# Editing a minibinder against an ApeI dehydratase-like domain-containing protein

Target sequence: MKKELATEINIIKTETEANIEMTIPSDLFWFQGHFPTQPVLPGVTQLNWVISYAQKLFNSNLSISSIEVVKFQSPILPNDHLKLTLIWDKDTQKLKFTYSFITQYNNNKIASTGKLTLCQ

Starting binder sequence: MERNIRITISKEEVRKLKSDKSLAERAFEFFMGPNGSPLFTEEEEKIILEEIKKAYKEQPNSDTVTFRATLN

This is the structural model for those sequences.
Amino acid sequence: MKKELATEINIIKTETEANIEMTIPSDLFWFQGHFPTQPVLPGVTQLNWVISYAQKLFNSNLSISSIEVVKFQSPILPNDHLKLTLIWDKDTQKLKFTYSFITQYNNNKIASTGKLTLCQ
Amino acid sequence: MERNIRITISKEEVRKLKSDKSLAERAFEFFMGPNGSPLFTEEEEKIILEEIKKAYKEQPNSDTVTFRATLN
Repeated sequence: MKKELATEINIIKTETEANIEMTIPSDLFWFQGHFPTQPVLPGVTQLNWVISYAQKLFNSNLSISSIEVVKFQSPILPNDHLKLTLIWDKDTQKLKFTYSFITQYNNNKIASTGKLTLCQ
Repeated sequence: MERNIRITISKEEVRKLKSDKSLAERAFEFFMGPNGSPLFTEEEEKIILEEIKKAYKEQPNSDTVTFRATLN
């Protein structure tokens, strides 16, 4: 059995925004061979999860048209506790995303951020 | 459908990825993973690798590497 998804703790959404609290299982398929000395979540996995949540939460018919200004600032590691924030603007078809670390010290450090154009 | 990408990766975080490969190849591997990608075809992956190599060559003095591609 292949484990491919984060563990969802809480999801809060409106028509235009979502906040997904998650933890990163250490046994995810995406860590295999990436990298042998330090598992790191691939950039494409982070983007694929953003697209999947947008489809699930905002419009199931969306597909990716462009990936704009995506910045991978800090690696996402096994057992990390994260918040994924999505901001959807259907009029411009832009989806902004931010992966942020959640710590007991309220450190809102950004792991990754960017903007996607999604079309039907 | 034509897809445009623009992606920026921290050079410091790439350096921390222990490997005997070049920095450009480490950045590519970070982005794609060793088992392929659900977002890109093999041909698109090759294009992205070449753009990453080009970006590393063109951006020696920045803290980040930014690459762009137009994909079908």

None of these binders has been made or assayed; all structures and effects on binding are predictions.

## 1. Positions 4, 17 and 31

The first mutant changes the binder's N to M at position 4, L to I at position 17 and F to K at position 31. N4, in strand 1, pairs with the backbone of target I67, and the loop residue L17 touches target F35. F31, in helix 2, rests against target G43, V44, L47 and F72.

These edits are expected to reduce affinity sharply. The mutant cannot be placed reliably on the target, so its contacts are unknown. The likeliest cause is the cost of burying a charged lysine among nonpolar residues.

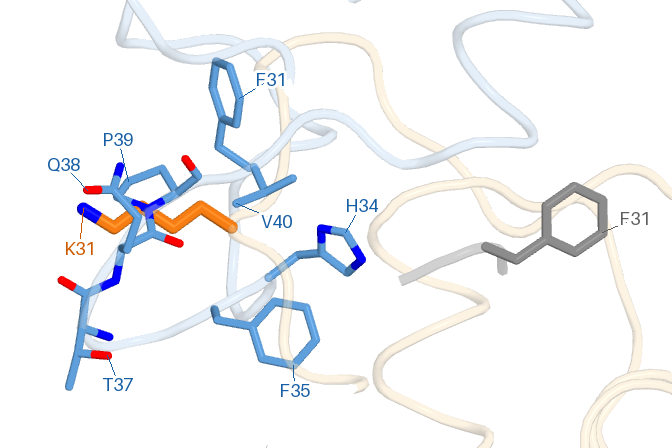
F to K at position 31, overlaid on the earlier pose, with the old side chain gray, the new one orange, and target residues including H34, F35 and V40 blue. Throughout, dashed lines are the polar contacts of just the one model drawn; the text counts only contacts that most of the models share.

## 2. Positions 6, 18 and 30

The starting design next receives R to W at position 6, K to H at position 18 and F to L at position 30. R6 pairs with the target's strand, and K18 grazes target T37. F30, in helix 2, contacts target V40, G43 and F72, while its backbone hydrogen-bonds to target H34.

The combination is expected to reduce affinity and is dropped. W6 adds contact with target V69, but L30 loses target F72 and the H34 bond. Leucine may be too small for this site.

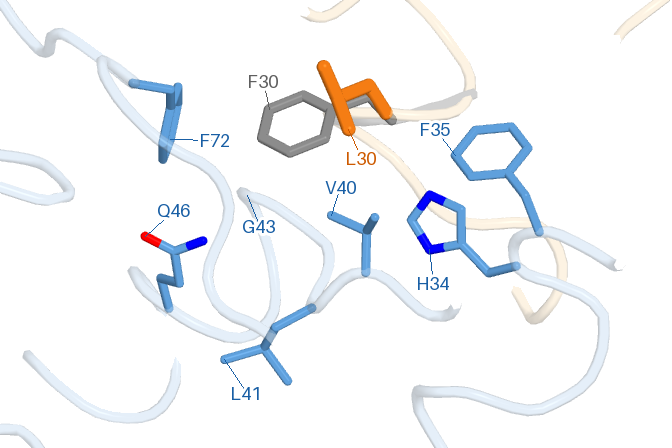
F to L at position 30, among target H34, V40, G43 and F72.

## 3. Positions 18, 29 and 31

This mutant has K to E at position 18, E to D at position 29 and F to L at position 31. The loop residue K18 skims target T37. In helix 2, E29 meets target H34 and F35, and F31 meets target G43, V44, L47 and F72.

Together the edits are expected to enhance affinity, and this becomes the best design so far. E18 hydrogen-bonds to both the side chain and backbone of target T37, and D29 keeps the earlier contacts. L31 gives up target L47 but retains its backbone bonds to G43 and V44. The carboxylate at 18, a good hydrogen-bond acceptor, plausibly helps, though its effect is not isolated.

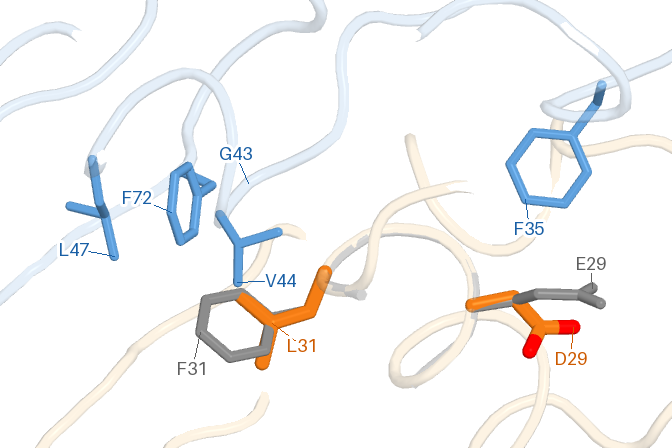
F to L at position 31 and E to D at position 29, with target F35, V44, L47 and F72.

## 4. Positions 5, 29 and 32

The edits are I to L at position 5, D to A at position 29 and M to V at position 32. I5, in strand 1, leans on target I67. D29 touches target F35, and the backbones of D29 and M32 bond to target H34.

A large reduction in affinity is expected. L5 and A29 preserve their contacts, whereas V32 loses the H34 bond and only brushes target V44. Valine branches close to the backbone and may suit helix 2 poorly, although removing the aspartate could also matter.

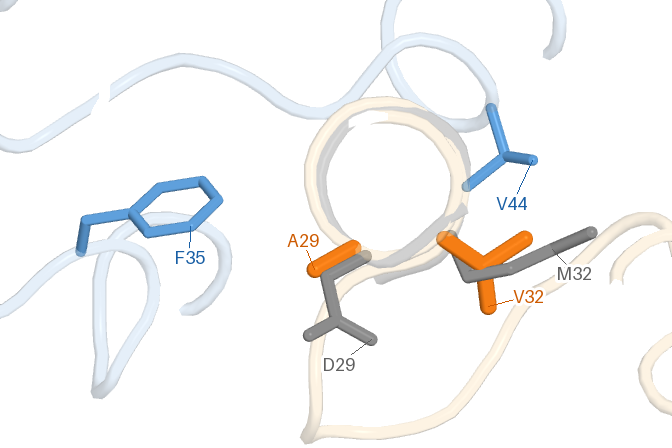
D to A at position 29 and M to V at position 32, beside target F35 and V44.

## 5. Positions 3, 30 and 40

Here R to K at position 3 joins F to L at position 30 and F to M at position 40. R3 lies against target S65, F30 against target V40, G43 and F72, and the loop residue F40 against target V44 and I67.

This set is expected to reduce affinity greatly. K3 hardly reaches S65, L30 again loses target F72 and H34, and M40 finds no lasting partner. Removing both aromatic rings probably leaves the nonpolar surface poorly covered.

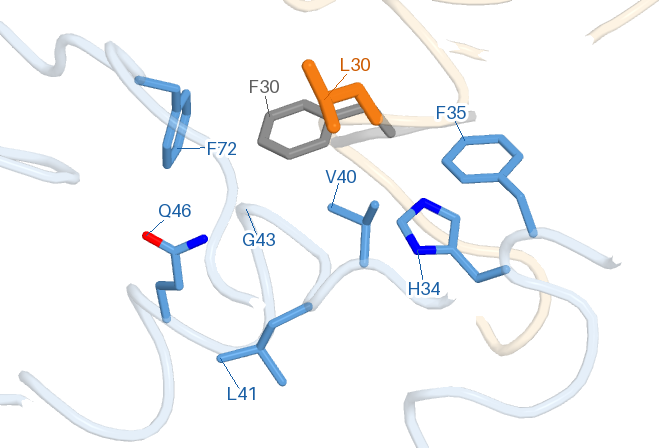
F to L at position 30, near target H34, V40 and F72.

## 6. Positions 30, 31 and 41

Mutant 3 now takes F to Y at position 30, L to F at position 31 and T to S at position 41. F30 and L31 share target G43 and F72, while the loop residue T41 has no consistent contact.

Affinity is expected to be reduced. Y30 gains target F35 and F31 regains target L47, but binder R3 loses target S65 and binder M32 loses target H34. The larger side chains may nudge helix 2, so added contacts need not mean a better fit.

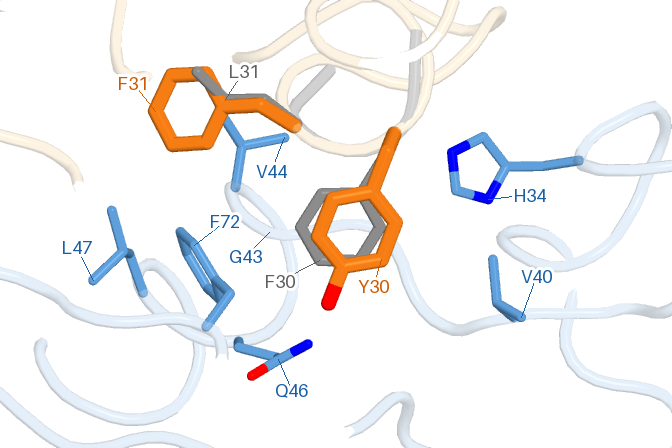
F to Y at position 30 and L to F at position 31, with target V40, L47 and F72.

## 7. Positions 2, 30 and 34

This mutant combines E to K at position 2, F to W at position 30 and P to A at position 34. E2 has no regular partner, F30 contacts target V40, G43 and F72, and the loop residue P34 touches target F29 and W30.

The edits are expected to enhance affinity, and all are carried forward. Binder W30 keeps target F72 and the backbone bond to G43, and trades V40 and H34 for S74 and P75. A34 settles against target G33. The broad indole ring probably covers this patch better, though the other edits may contribute.

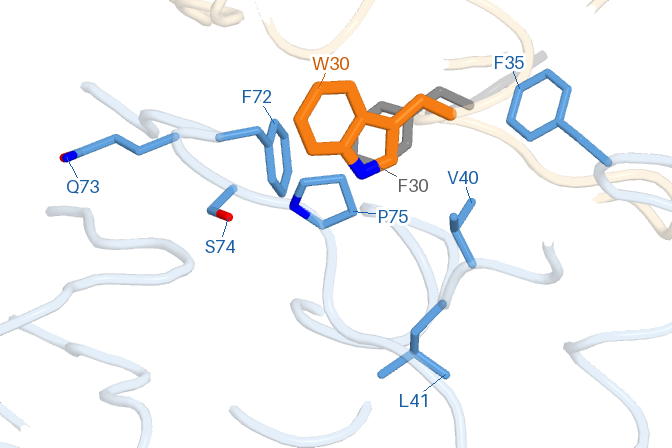
F to W at position 30, with target F35, F72, S74 and P75.

## 8. Positions 10, 13 and 17

Next come S to A at position 10, E to R at position 13 and L to M at position 17. S10, in strand 1, bonds to the backbone of target F72 and touches Q73. E13, in helix 1, lies on target S74 and P75, and L17 on target F35.

They are expected to reduce affinity substantially. A10 and M17 keep their partners, but R13 loses S74, and binder W30 loses both S74 and its bond to target G43. A longer, oppositely charged residue at 13 may unsettle the tryptophan.

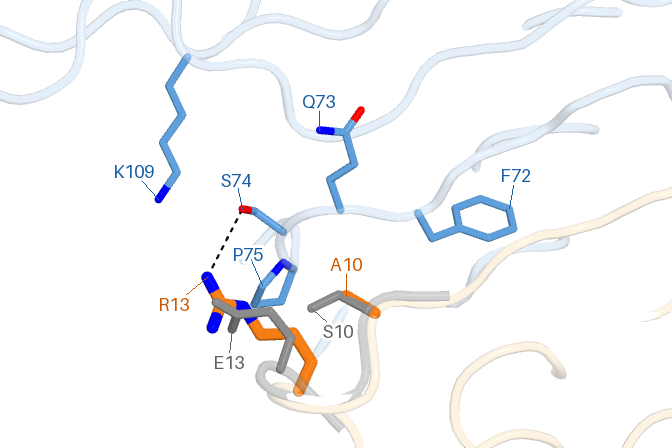
E to R at position 13 and S to A at position 10, near target F72 through P75 and K109.

## 9. Positions 5, 7 and 40

The edits are I to V at position 5, I to T at position 7 and F to I at position 40. In strand 1, I5 touches target I67 and I7 touches target F72. F40 covers target V44.

Expected affinity is greatly reduced. V5 and T7 retain their partners, I40 scarcely reaches V44, and binder R6 loses its backbone bond to I67. Smaller or more polar side chains likely loosen the hydrophobic packing beside the paired strands.

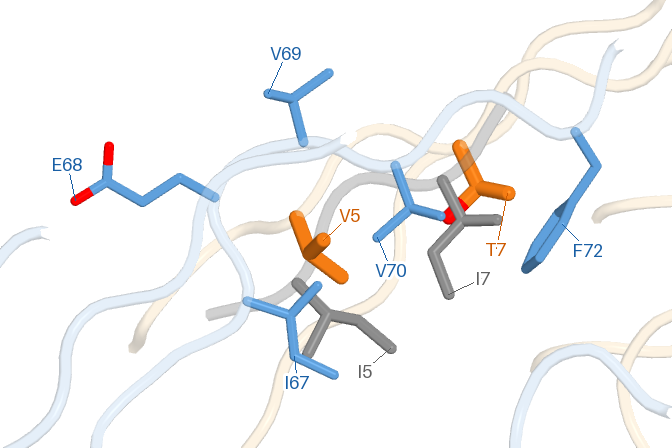
I to T at position 7 and I to V at position 5, along target I67, V69 and F72.

## 10. Positions 30, 31 and 35

This mutant carries W to Y at position 30, L to F at position 31 and N to K at position 35. W30 spans target F72, S74 and P75, L31 contacts target G43, V44 and F72, and the loop residue N35 touches target F29.

The changes are expected to reduce affinity. K35 adds a hydrogen bond to target Q32 and F31 reaches target L47, but Y30 exchanges S74 and P75 for target H34, F35 and V40. These gains apparently fail to replace the fit of tryptophan and leucine.

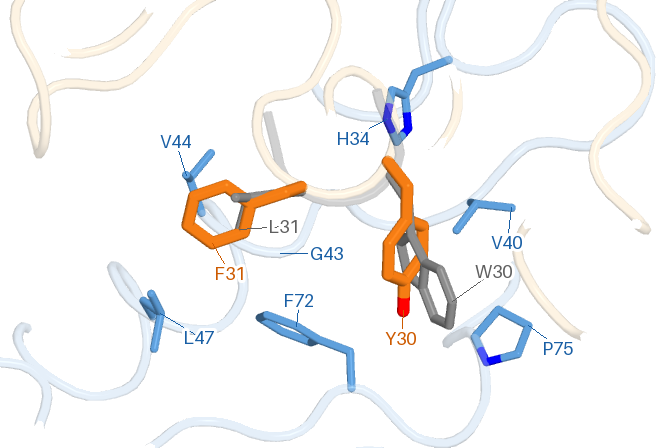
W to Y at position 30 and L to F at position 31, among target V40, L47, F72 and P75.

## 11. Positions 1, 44 and 47

Mutant 7 receives M to G at position 1, E to D at position 44 and I to V at position 47. M1 begins the chain, and E44 and I47 lie in helix 3. None engages the target consistently.

These edits are expected to enhance affinity, giving a new best design so far. The new residues also make no lasting contact. Elsewhere, binder R3 regains target S65, while binder R6 and L31 lose packing against target V69 and V44, respectively. The contacts do not explain the improvement.

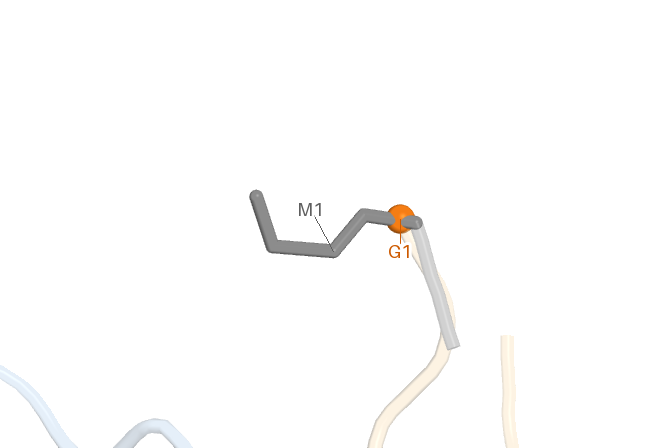
M to G at position 1, with no target residue near enough to show.

## 12. Positions 24, 30 and 31

Helix 2 takes A to P at position 24, W to Y at position 30 and L to F at position 31. A24 has no stable target partner, W30 contacts target F35, F72, S74 and P75, and L31 lies against target G43 and F72.

A steep reduction in affinity is expected. Y30 gains target V40 but loses F35, S74 and P75, while F31 adds packing against target V44 and L47. P24 remains off the interface. Proline lacks the amide hydrogen that a helix uses, so it may compound the loss by distorting helix 2.

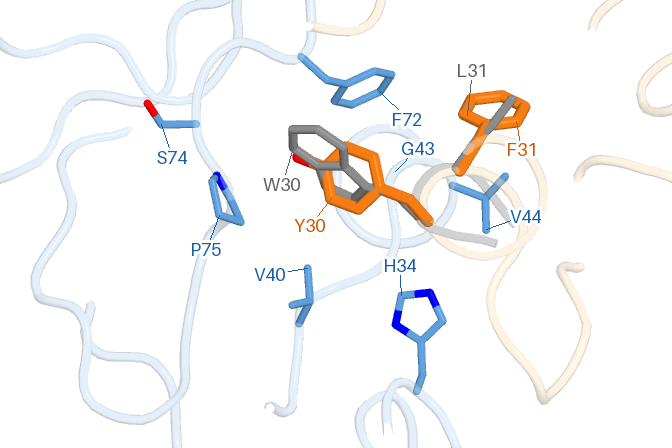
W to Y at position 30 and L to F at position 31, beside target F72, S74 and P75.

## 13. Positions 7, 10 and 13

This mutant has I to P at position 7, S to R at position 10 and E to R at position 13. I7 and S10 hold strand 1 against target F72, and E13 meets target S74 and P75.

The set is expected to reduce affinity severely. The binder shifts, no edited residue keeps a dependable contact, and binder N4 and I5 release target I67. Proline probably disrupts the strand pairing, and the bulky arginines may add to the displacement.

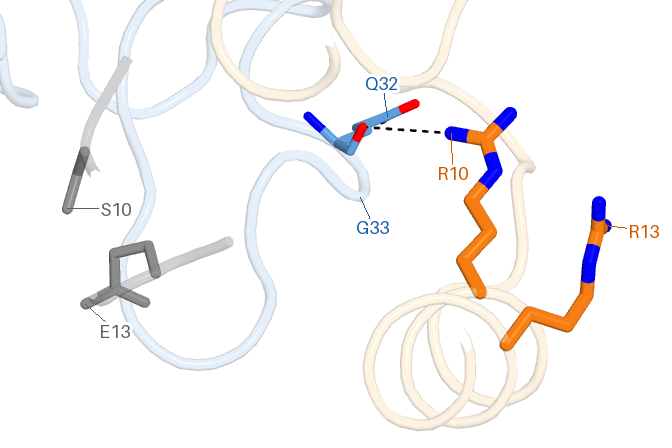
S to R at position 10 and E to R at position 13, with the old binder overlaid on the new pose and target Q32 and G33 shown.

## 14. Positions 4, 17 and 31

Here the edits are N to S at position 4, L to I at position 17 and L to M at position 31. N4 bonds to the backbone of target I67, L17 touches target F35, and L31 sits against target G43 and F72.

They are expected to reduce affinity. S4 and I17 preserve their contacts. M31 keeps its backbone bonds but loses the packing, and binder E13 loses target S74. Flexible methionine may fill this site less snugly than leucine.

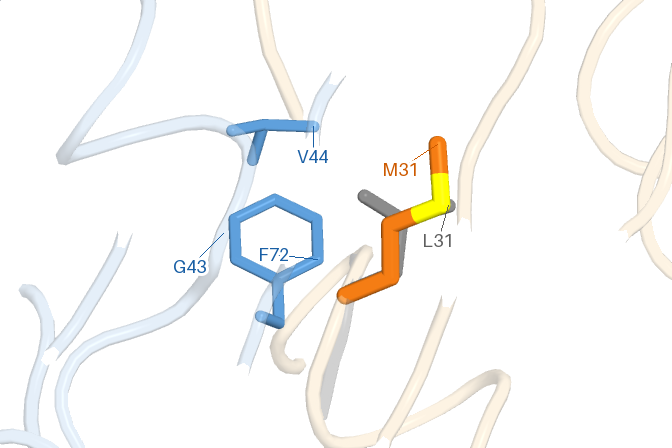
L to M at position 31, with target G43, V44 and F72.

## 15. Positions 5, 17 and 29

This mutant brings I to T at position 5, L to Y at position 17 and D to A at position 29. I5 contacts target I67, L17 and D29 both touch target F35, and D29 also meets target H34.

Affinity is expected to be strongly reduced. Y17 and A29 still reach F35. T5 hydrogen-bonds to the backbone of I67, while binder N4 and R6 lose their bonds to that residue. The threonine hydroxyl may compete with normal strand pairing, though alanine at 29 also appeared in mutant 4 and could share responsibility.

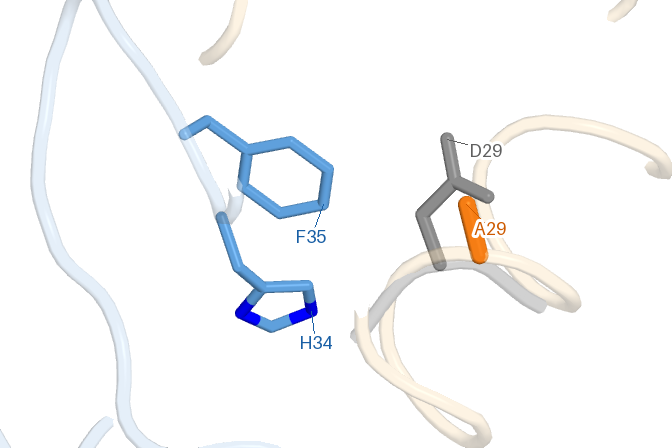
D to A at position 29, beside target H34 and F35.

## 16. Positions 13, 34 and 40

The edits are E to S at position 13, A to Y at position 34 and F to W at position 40. E13 lies on target S74 and P75, A34 on target G33, and F40 on target V44.

This combination is expected to reduce affinity. Y34 adds target Q32 and W40 keeps V44, but S13 makes only glancing contact, and binder W30 loses S74 and P75. As in mutant 8, glutamate at 13 may be helping to position the tryptophan.

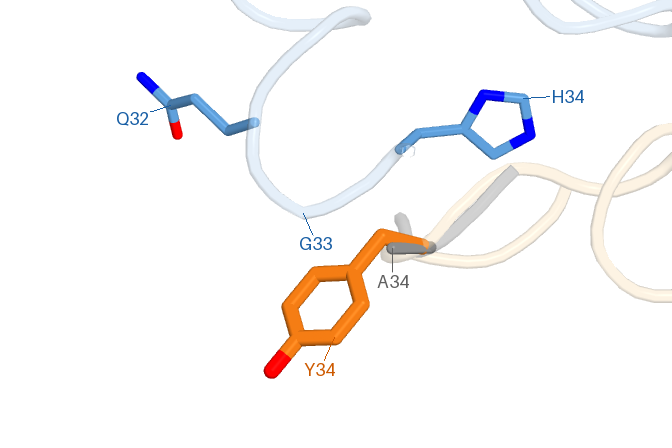
A to Y at position 34, near target Q32, G33 and H34.

## The best design and what the predictions favor

Mutant 11 is the best overall, with predicted affinity far above that of the start. It combines the edits of mutants 3, 7 and 11.

Final binder sequence: GKRNIRITISKEEVRKLESDKSLAERAFDWLMGANGSPLFTEEDEKVILEEIKKAYKEQPNSDTVTFRATLN

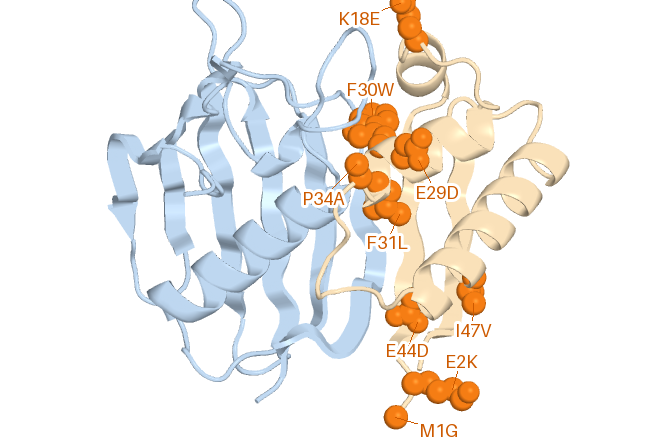
The final complex, with the target pale blue, the binder pale orange, and side chains that differ from the start as orange spheres.

The predictions favor a binder strand whose backbone at positions 4, 6, 8 and 10 pairs with target I67, V70 and F72, supported by isoleucines at 5 and 7. In helix 2, they favor tryptophan at 30, reaching target F72, S74 and P75, and leucine at 31, against target G43 and F72.

Around this core, they favor acidic binder residues at 13, 18 and 29, facing target P75, T37 and F35, respectively. Leucine at 17 covers target F35, while leucine at 39 and phenylalanine at 40 cover target V44.

Because the edits came in groups, individual preferences remain inferences. With that caution, the predictions argue against proline in strand 1 or helix 2, threonine at 5 or 7, smaller residues at 30, lysine, methionine or phenylalanine at 31, and replacing the binder's E13 or F40.